A two-helix minibinder against ubiquitin-conjugating enzyme E2 G2

The surface that the binder covered on ubiquitin-conjugating enzyme E2 G2 was the exposed face of a beta sheet, together with its neighboring loops and parts of the helices at either end of the chain. The binder had 66 residues and lay across it as two helices joined by a loop. The structures and binding outcomes described here were all computed, with no affinity measurements behind them.

Target sequence: MAEYKQLTLNPPEGIVAGPMNEENFFEWEALIMGPEDTCFEFGVFPAILSFPLDYPLSPPKMRFTCEMFHPNIYPDGRVCISILHAPGDDPMGYESSAERWSPVQSVEKILLSVVSMLAEPNDESGANVDASKMWRDDREQFYRIAKQTVQKSLGL

Starting binder: DDDDEEEKEKKLFKIFFRIAIRFFEFYLHLITRNPGLYTPEEIEYLVYRFVRFVIRLIRAFIKKLQ

Here is the predicted structure of the unmutated complex.
């Protein structure tokens, strides 16, 4: 409750977020701008955050509603990063050094982690196999496709 | 060369406006869809946040034109 006003009124730079409607605070919409000086620079990426009934015990789920090409984003838009997974919910075998969800984490930290993920792609999760392989094996082509998705996000 | 520079500037200008419009629509949506959630002071602050975002966006685009 209080957290939604904090995030809406004082979000991380380049991010705006808030409840989709005043009847349901468990569904949030967000708009995330790609980090400056990265392959996602100037992209405008809409996303939905869905909070479980037992939040903050369980993390929210996050899904981009636009086309994304990134190792940690499933082709259907679901975001797959370690902070969105509770300890013991690790079917993908995340390394223990990666920060996981805990009730003391915040939605702000989640959004900052997503921005970090966009700024510095990695093959940590393998959520998008094509993107993970291209990040490893053909970085230049990865950048070209990422920039195409930036243009699509702007309607260009 | 001068034509290429002019074309680059036109593309950057187009990108700037697309970003600004997307964020303006989002802020407007927040304010209008959820009228009972925010006090007038909070709405004023949201407008301030949008203006600050646009100023930072302008600075980023000026940097790219240099």
């Amino acid at each position: 409750m209080a957290e939604y006003k904090q995030l809406t009124l004082n979000p991380p730079e380049g991010i705006v977020a808030g409840p989709m409607n005043e009847e349901n605070f468990f569904e949030w919409e967000a708009l995330i701008m790609g980090p400056e000086d990265t392959c996602f620079e100037f992209g405008v990426f809409p996303a939905i955050l869905s909070f479980p009934l037992d939040y903050p015990l369980s993390p929210p789920k996050m899904r981009f509603t636009c086309e994304m090409f990134h190792p940690n984003i499933y082709p259907d838009g679901r975001v797959c990063i370690s902070i969105l997974h509770a300890p013991g919910d690790d079917p993908m075998g995340y390394e223990s050094s990666a920060e996981r969800w805990s009730p003391v984490q915040s939605v702000e930290k989640i959004l900052l982690s997503v921005v970090s993920m966009l700024a510095e792609p990695n093959d940590e999760s393998g959520a998008n196999v094509d993107a993970s392989k291209m990040w490893r094996d053909d970085r230049e082509q990865f950048y070209r496709i990422a920039k195409q998705t930036v243009q699509k996000s702007l309607g260009l | 060369d001068d034509d290429d520079e002019e074309e680059k500037e036109k593309k950057l200008f187009k990108i700037f406006f697309r970003i600004a419009i997307r964020f303006f629509e989002f802020y407007l949506h927040l304010i209008t869809r959820n009228p009972g959630l925010y006090t007038p002071e909070e709405i004023e602050y949201l407008v301030y946040r949008f203006v600050r975002f646009v100023i930072r966006l302008i600075r980023a685009f000026i940097k790219k034109l240099q």

A script chose the substitutions, and each design was built on and compared with the best sequence so far, the incumbent.

The first design carried N34T in the binder's loop, where the asparagine had hydrogen-bonded to the backbone of target P19 and E22 and rested against N21 and E22. The predicted hold on the target was neither tighter nor looser. Threonine kept the packing without the hydrogen bonds, which suggested that those bonds contributed little. The starting sequence stayed.

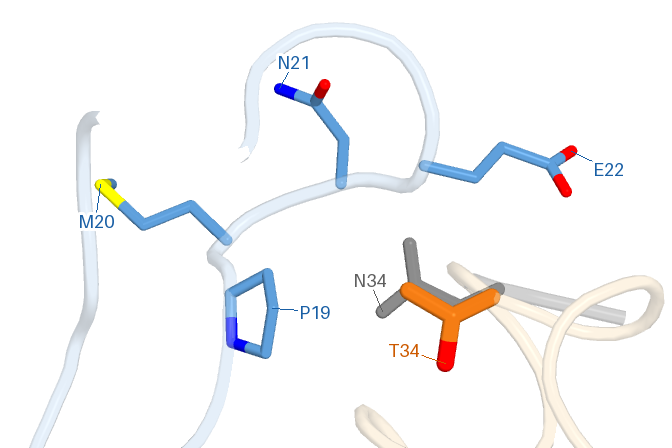
Binder substitution N34T beside target P19, M20, N21 and E22, with the old side chain gray, the new one orange and target residues blue. Here and below, any dashes link polar atoms that lie close in one sampled model; a bond that most other predictions lack is treated as absent in the text.

Next came R18N with E42D. Binder R18, in the first helix, had bonded to the backbone of target L154 and G155, while E42, in the second, had paired with target K5 and packed against K5 and L9. With both in place, modelled binding was about the same. N18 still reached L154 but not G155, and D42 kept the salt bridge and the L9 contact. The pair was set aside, its individual effects unresolved.

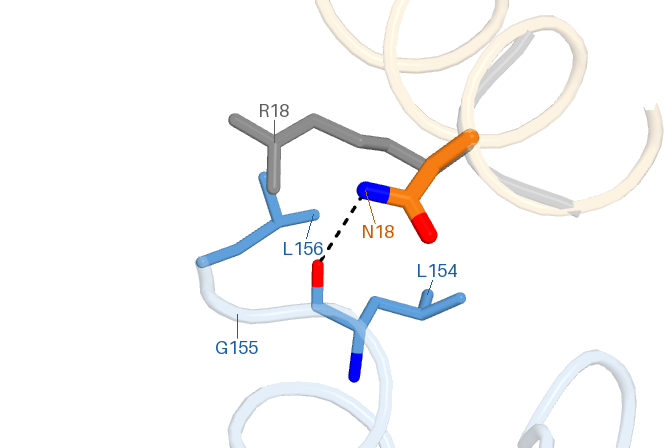
R18N with target L154, G155 and L156.

P35L and K64F changed a loop proline that had grazed target E22 and a lysine near the binder's end that had formed salt bridges with target D37 and E41 and lain against F42. They were expected to leave binding as it was. L35 remained peripheral, and F64 kept only the F42 contact. New packing elsewhere, including binder F16 on target F42, may have offset the lost charge pairs. Neither was kept.

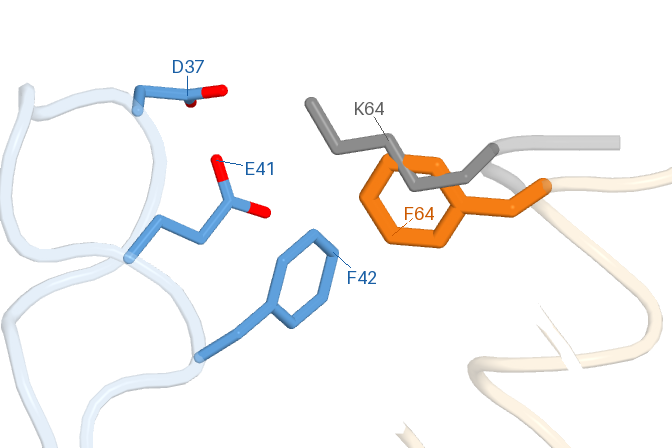
K64F with target D37, E41 and F42.

I19V was combined with R49Q. Binder I19 had sat on target M33, F42 and V44, and R49 had hydrogen-bonded to target N10 and the backbone of P11. This sequence bound more tightly in the model and became the incumbent. V19 gave up M33, while binder L57 and A60 gained contact with target F42. Q49 bonded to the backbone of target L9 and packed on L9 and P11. The smaller side chains may have let the second helix settle closer, though neither could be credited alone.

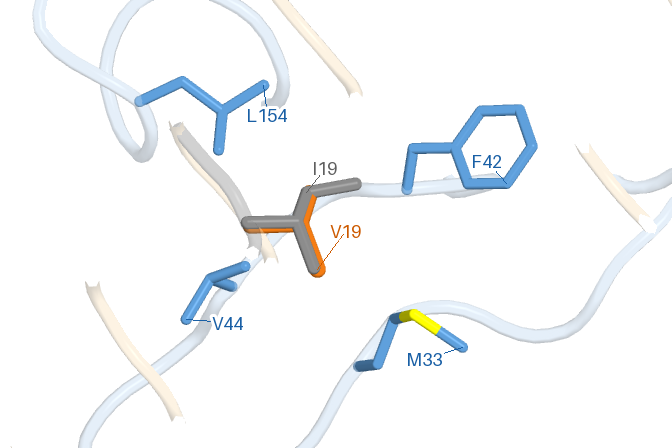
I19V with target M33, F42, V44 and L154.

Y45Q and A60M both fell in the second helix, where the tyrosine had leaned on target L9 and the alanine on target F42. The binder bearing them was predicted to stick better, and both were carried forward. Q45 retained the packing and added a hydrogen bond to the L9 backbone, while M60 reached across target M33, E36 and F42. A long, flexible nonpolar side chain plausibly filled space that alanine had left empty, but the new hydrogen bond could also have helped.

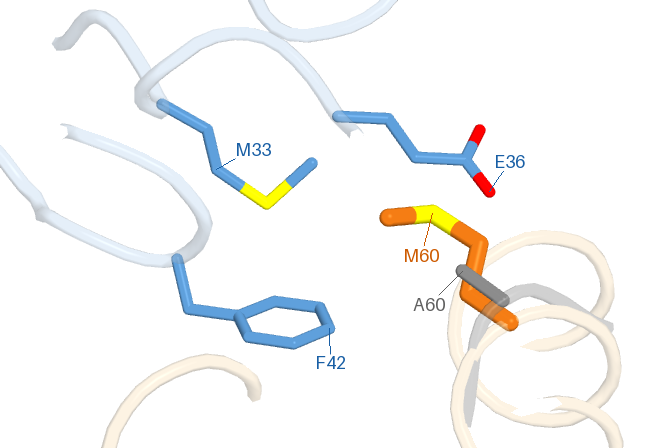
A60M with target M33, E36 and F42.

F23M and L57A followed. Binder F23 had covered target G14, V16, L31, M33 and V44, and L57 had touched target F42. The computed hold was far looser, and the design was dropped. M23 reached only V16, and A57 had no lasting contact. Losing a broad ring from the middle of the hydrophobic sheet seemed the likeliest cause, although the shortened leucine may have shared the blame.

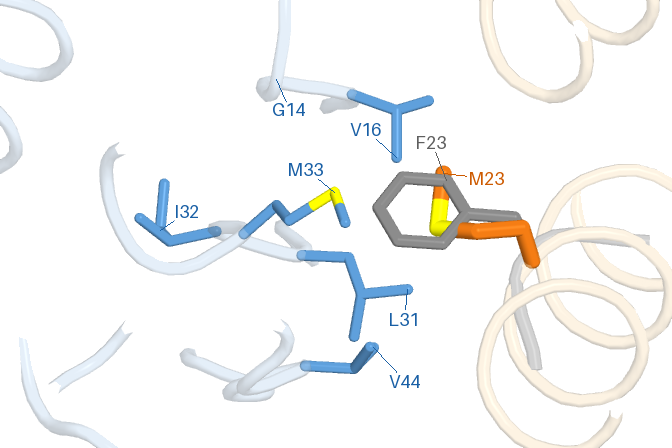
F23M with target G14, V16, L31, I32, M33 and V44.

Y27K and H29R replaced a tyrosine lying on target V16 and a histidine hydrogen-bonded to target E29. With these in place, predicted binding was far weaker, so the incumbent stood. K27 still touched V16 and R29 formed a salt bridge with target E29, while binder L57 slipped off target F42. These contacts hardly explained so large a loss. One possibility was that lysine made a poor cover for a nonpolar valine.

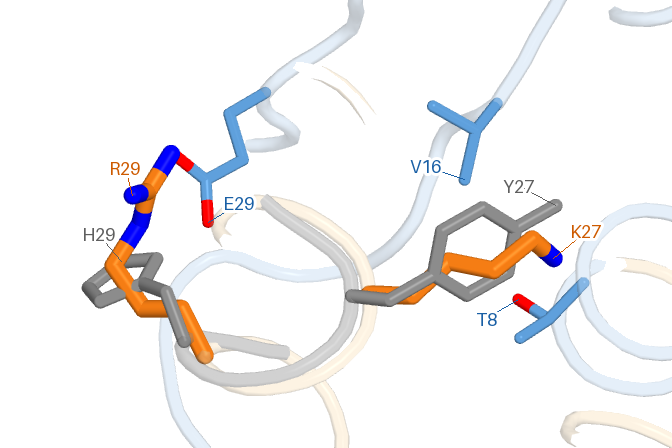
Y27K and H29R with target T8, V16 and E29.

Then came R33I with F53L. Binder R33 had packed against target M20 and bonded to its backbone, and F53 had rested on target M33. The pair was expected to weaken binding and was discarded. I33 only brushed M20, L53 made no persistent contact, and binder L57 and M60 lost target F42 and M33, respectively. The ring at 53 may have supported this whole stretch of packing, though its removal was not tested alone.

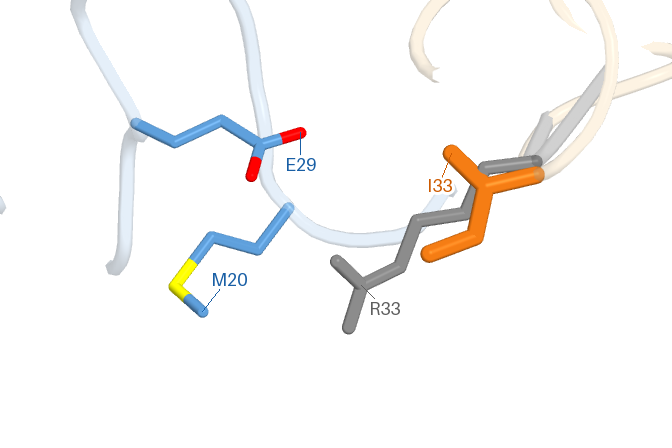
R33I with target M20 and E29.

E42D now returned by itself, shortening the binder glutamate that had paired with target K5 and packed on K5 and L9. This sequence was computed to bind more tightly and took over as incumbent. Aspartate preserved the salt bridge and the L9 contact, and nearby binder Q45 gained a hydrogen bond to target N10. The shorter acid perhaps drew the helix into a better fit. Its earlier neutral showing could have reflected either the accompanying R18N or the different background.

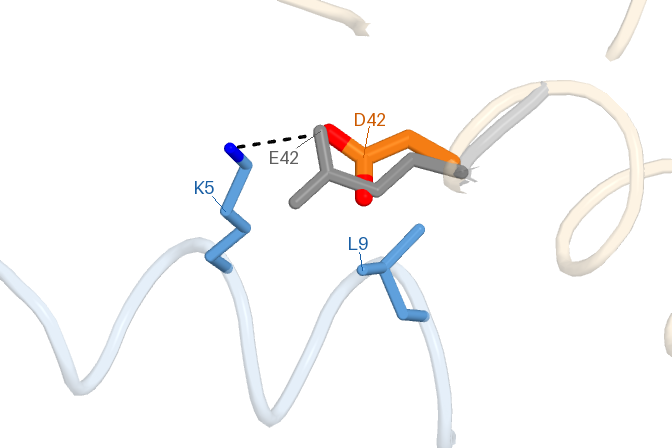
E42D with target K5 and L9.

G36K was paired with K64H. The loop glycine had bonded through its backbone to target E22, and the lysine had bridged to target D37 and E41 beside F42. The new binder was predicted to stick less well and was not kept. K36 preserved the backbone bond, while H64 retained F42 and a hydrogen bond to E41 but no salt bridges. Since K64F had lost those bridges without an evident net cost, suspicion also fell on replacing glycine, which tolerates loop geometries that other residues resist.

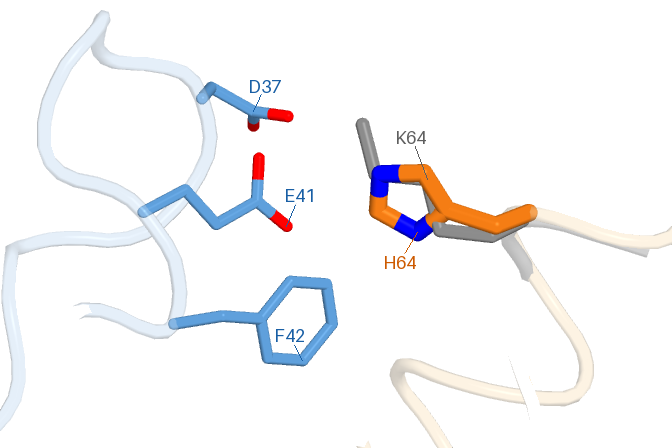
K64H with target D37, E41 and F42.

In the design with R22I and L46I, the original arginine had lain on target V44 and bonded to the backbone of S153, and the leucine had packed on target T8 and L9. The modelled hold loosened, leaving the incumbent in place. I22 touched target L31, V44 and L154 but could not make the hydrogen bond, and binder R18 lost its bond to target G155. I46 kept the leucine's partners. Extra nonpolar contact apparently did not repay the lost polar anchoring, although beta-branched isoleucine may also have suited either helix less well.

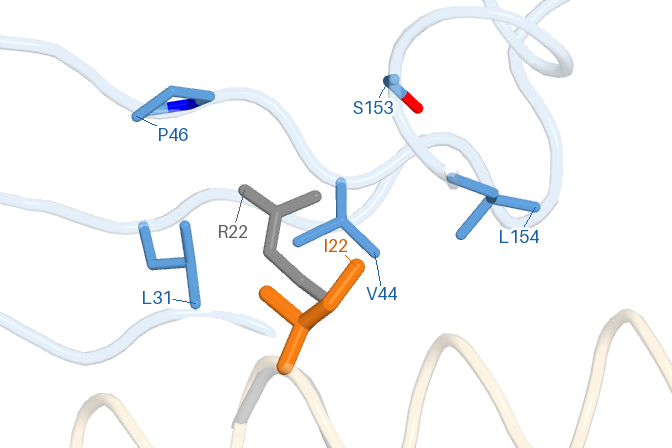
R22I with target L31, V44, P46, S153 and L154.

L12Y enlarged a first-helix residue that had scarcely reached target F42. With tyrosine there, predicted binding was about the same. The ring did pack on F42, but probably too near the rim of the interface to matter, and it was not retained.

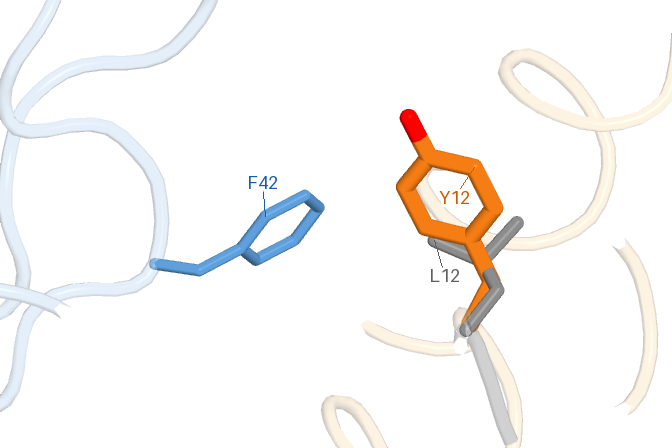
L12Y with target F42.

R33N came with F61I. In the incumbent, binder R33 had bonded to the backbone of target M20 and paired with target E29, whereas F61 had no stable target contact. These substitutions were expected to improve binding, and both were adopted. N33 merely skimmed target M20, N21 and E22, while I61 packed on target F42. Better nonpolar fit around F42 was a plausible reason, though not an isolated one. The arginine's polar contacts appeared dispensable.

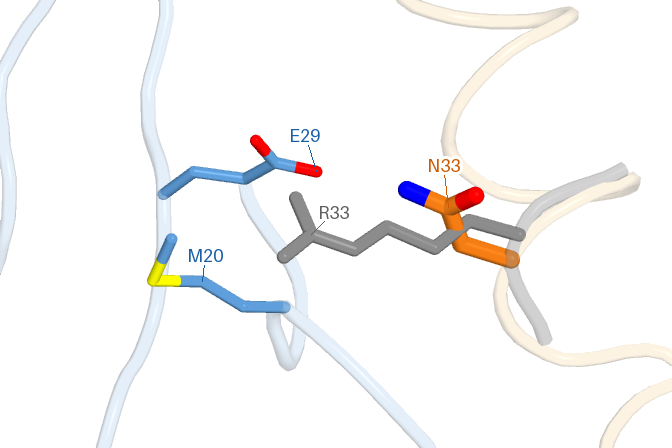
R33N with target M20 and E29.

F26M altered a binder ring that had spread over target V16, E29, A30 and L31. The sequence bound with essentially unchanged tightness in the model. Methionine reached the same residues, suggesting that nonpolar bulk could serve here without aromaticity. The incumbent kept its phenylalanine.

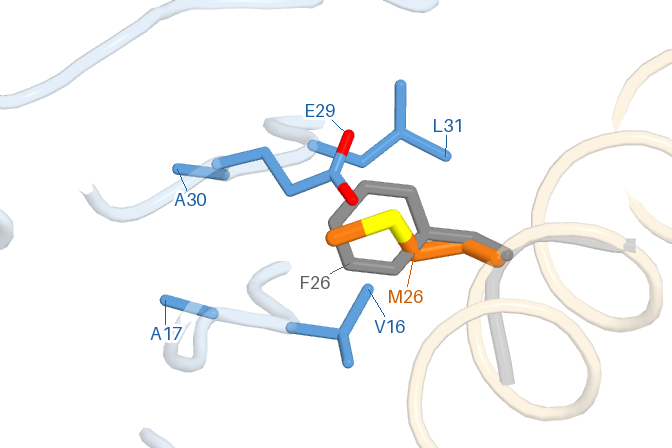
F26M with target V16, A17, E29, A30 and L31.

F26H changed that same ring on the sheet, together with F50H at a binder position with no regular target contact. This binder was predicted to stick worse and was dropped. H26 touched the same target residues as phenylalanine, and H50 stayed clear of the target. Given that methionine had been tolerated, the likely cost was placing a polar ring against target V16 and L31.

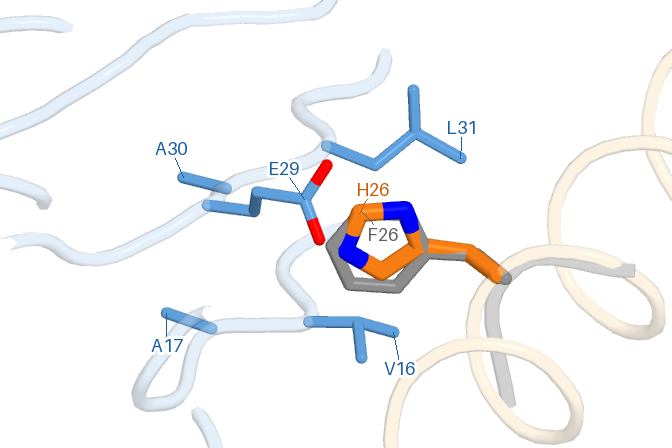
F26H with target V16, A17, E29, A30 and L31.

F50H, again away from the target, was also tried with K11Y, whose lysine had just brushed target Q151. The computed hold was neither tighter nor looser, and the incumbent stayed. Y11 hydrogen-bonded to Q151, and binder R56 gained a salt bridge with target E13, without a clear net benefit. This pointed toward F26H as the earlier liability, unless K11Y was masking a cost of F50H.

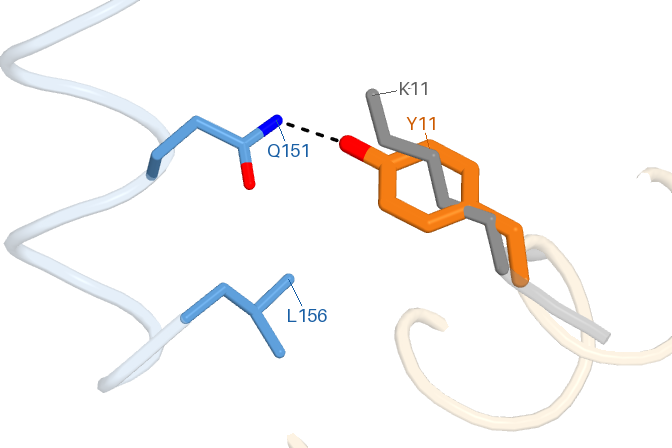
K11Y with target Q151 and L156.

The best design overall therefore carried I19V, R33N, E42D, Y45Q, R49Q, A60M and F61I. It was predicted to bind far better than the starting sequence, with a confidently modelled interface.

Final binder: DDDDEEEKEKKLFKIFFRVAIRFFEFYLHLITNNPGLYTPEDIEQLVYQFVRFVIRLIRMIIKKLQ

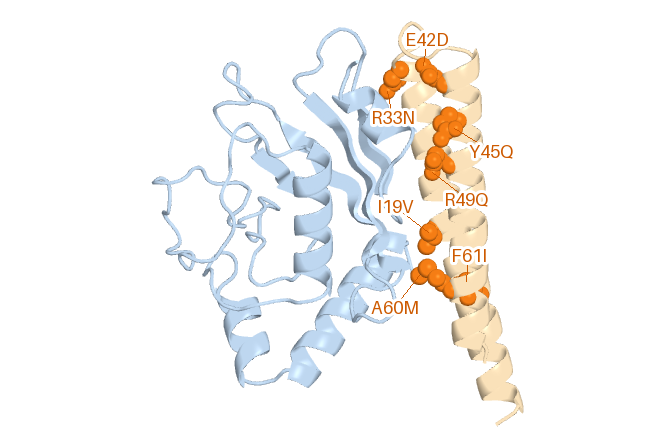
The final complex, with the target pale blue, the binder pale orange and side chains that differ from the start as orange spheres.

The predictions favored broad nonpolar coverage of target V16, L31, M33 and V44, with phenylalanine at binder positions 23 and 53, phenylalanine or methionine at 26, a small valine at 19 and tyrosine at 27. Around target F42 they favored aliphatic side chains, namely binder L57, M60 and I61. Along the target's first helix they preferred compact polar residues, with binder D42 facing target K5 and glutamines at 45 and 49 bonding to the L9 backbone. The best design also kept binder R18 and R22 against the target's C-terminal backbone, G36 in the loop, and K63 and K64 beside the target's acidic E36, D37 and E41.

The designs predicted to bind less well argued against shrinking the central rings, putting polar or charged groups over target V16, or giving up binder R22 or G36, though all of those warnings rested on paired substitutions. Extra contacts at the rim, from binder positions 11 and 12, brought no clear predicted gain.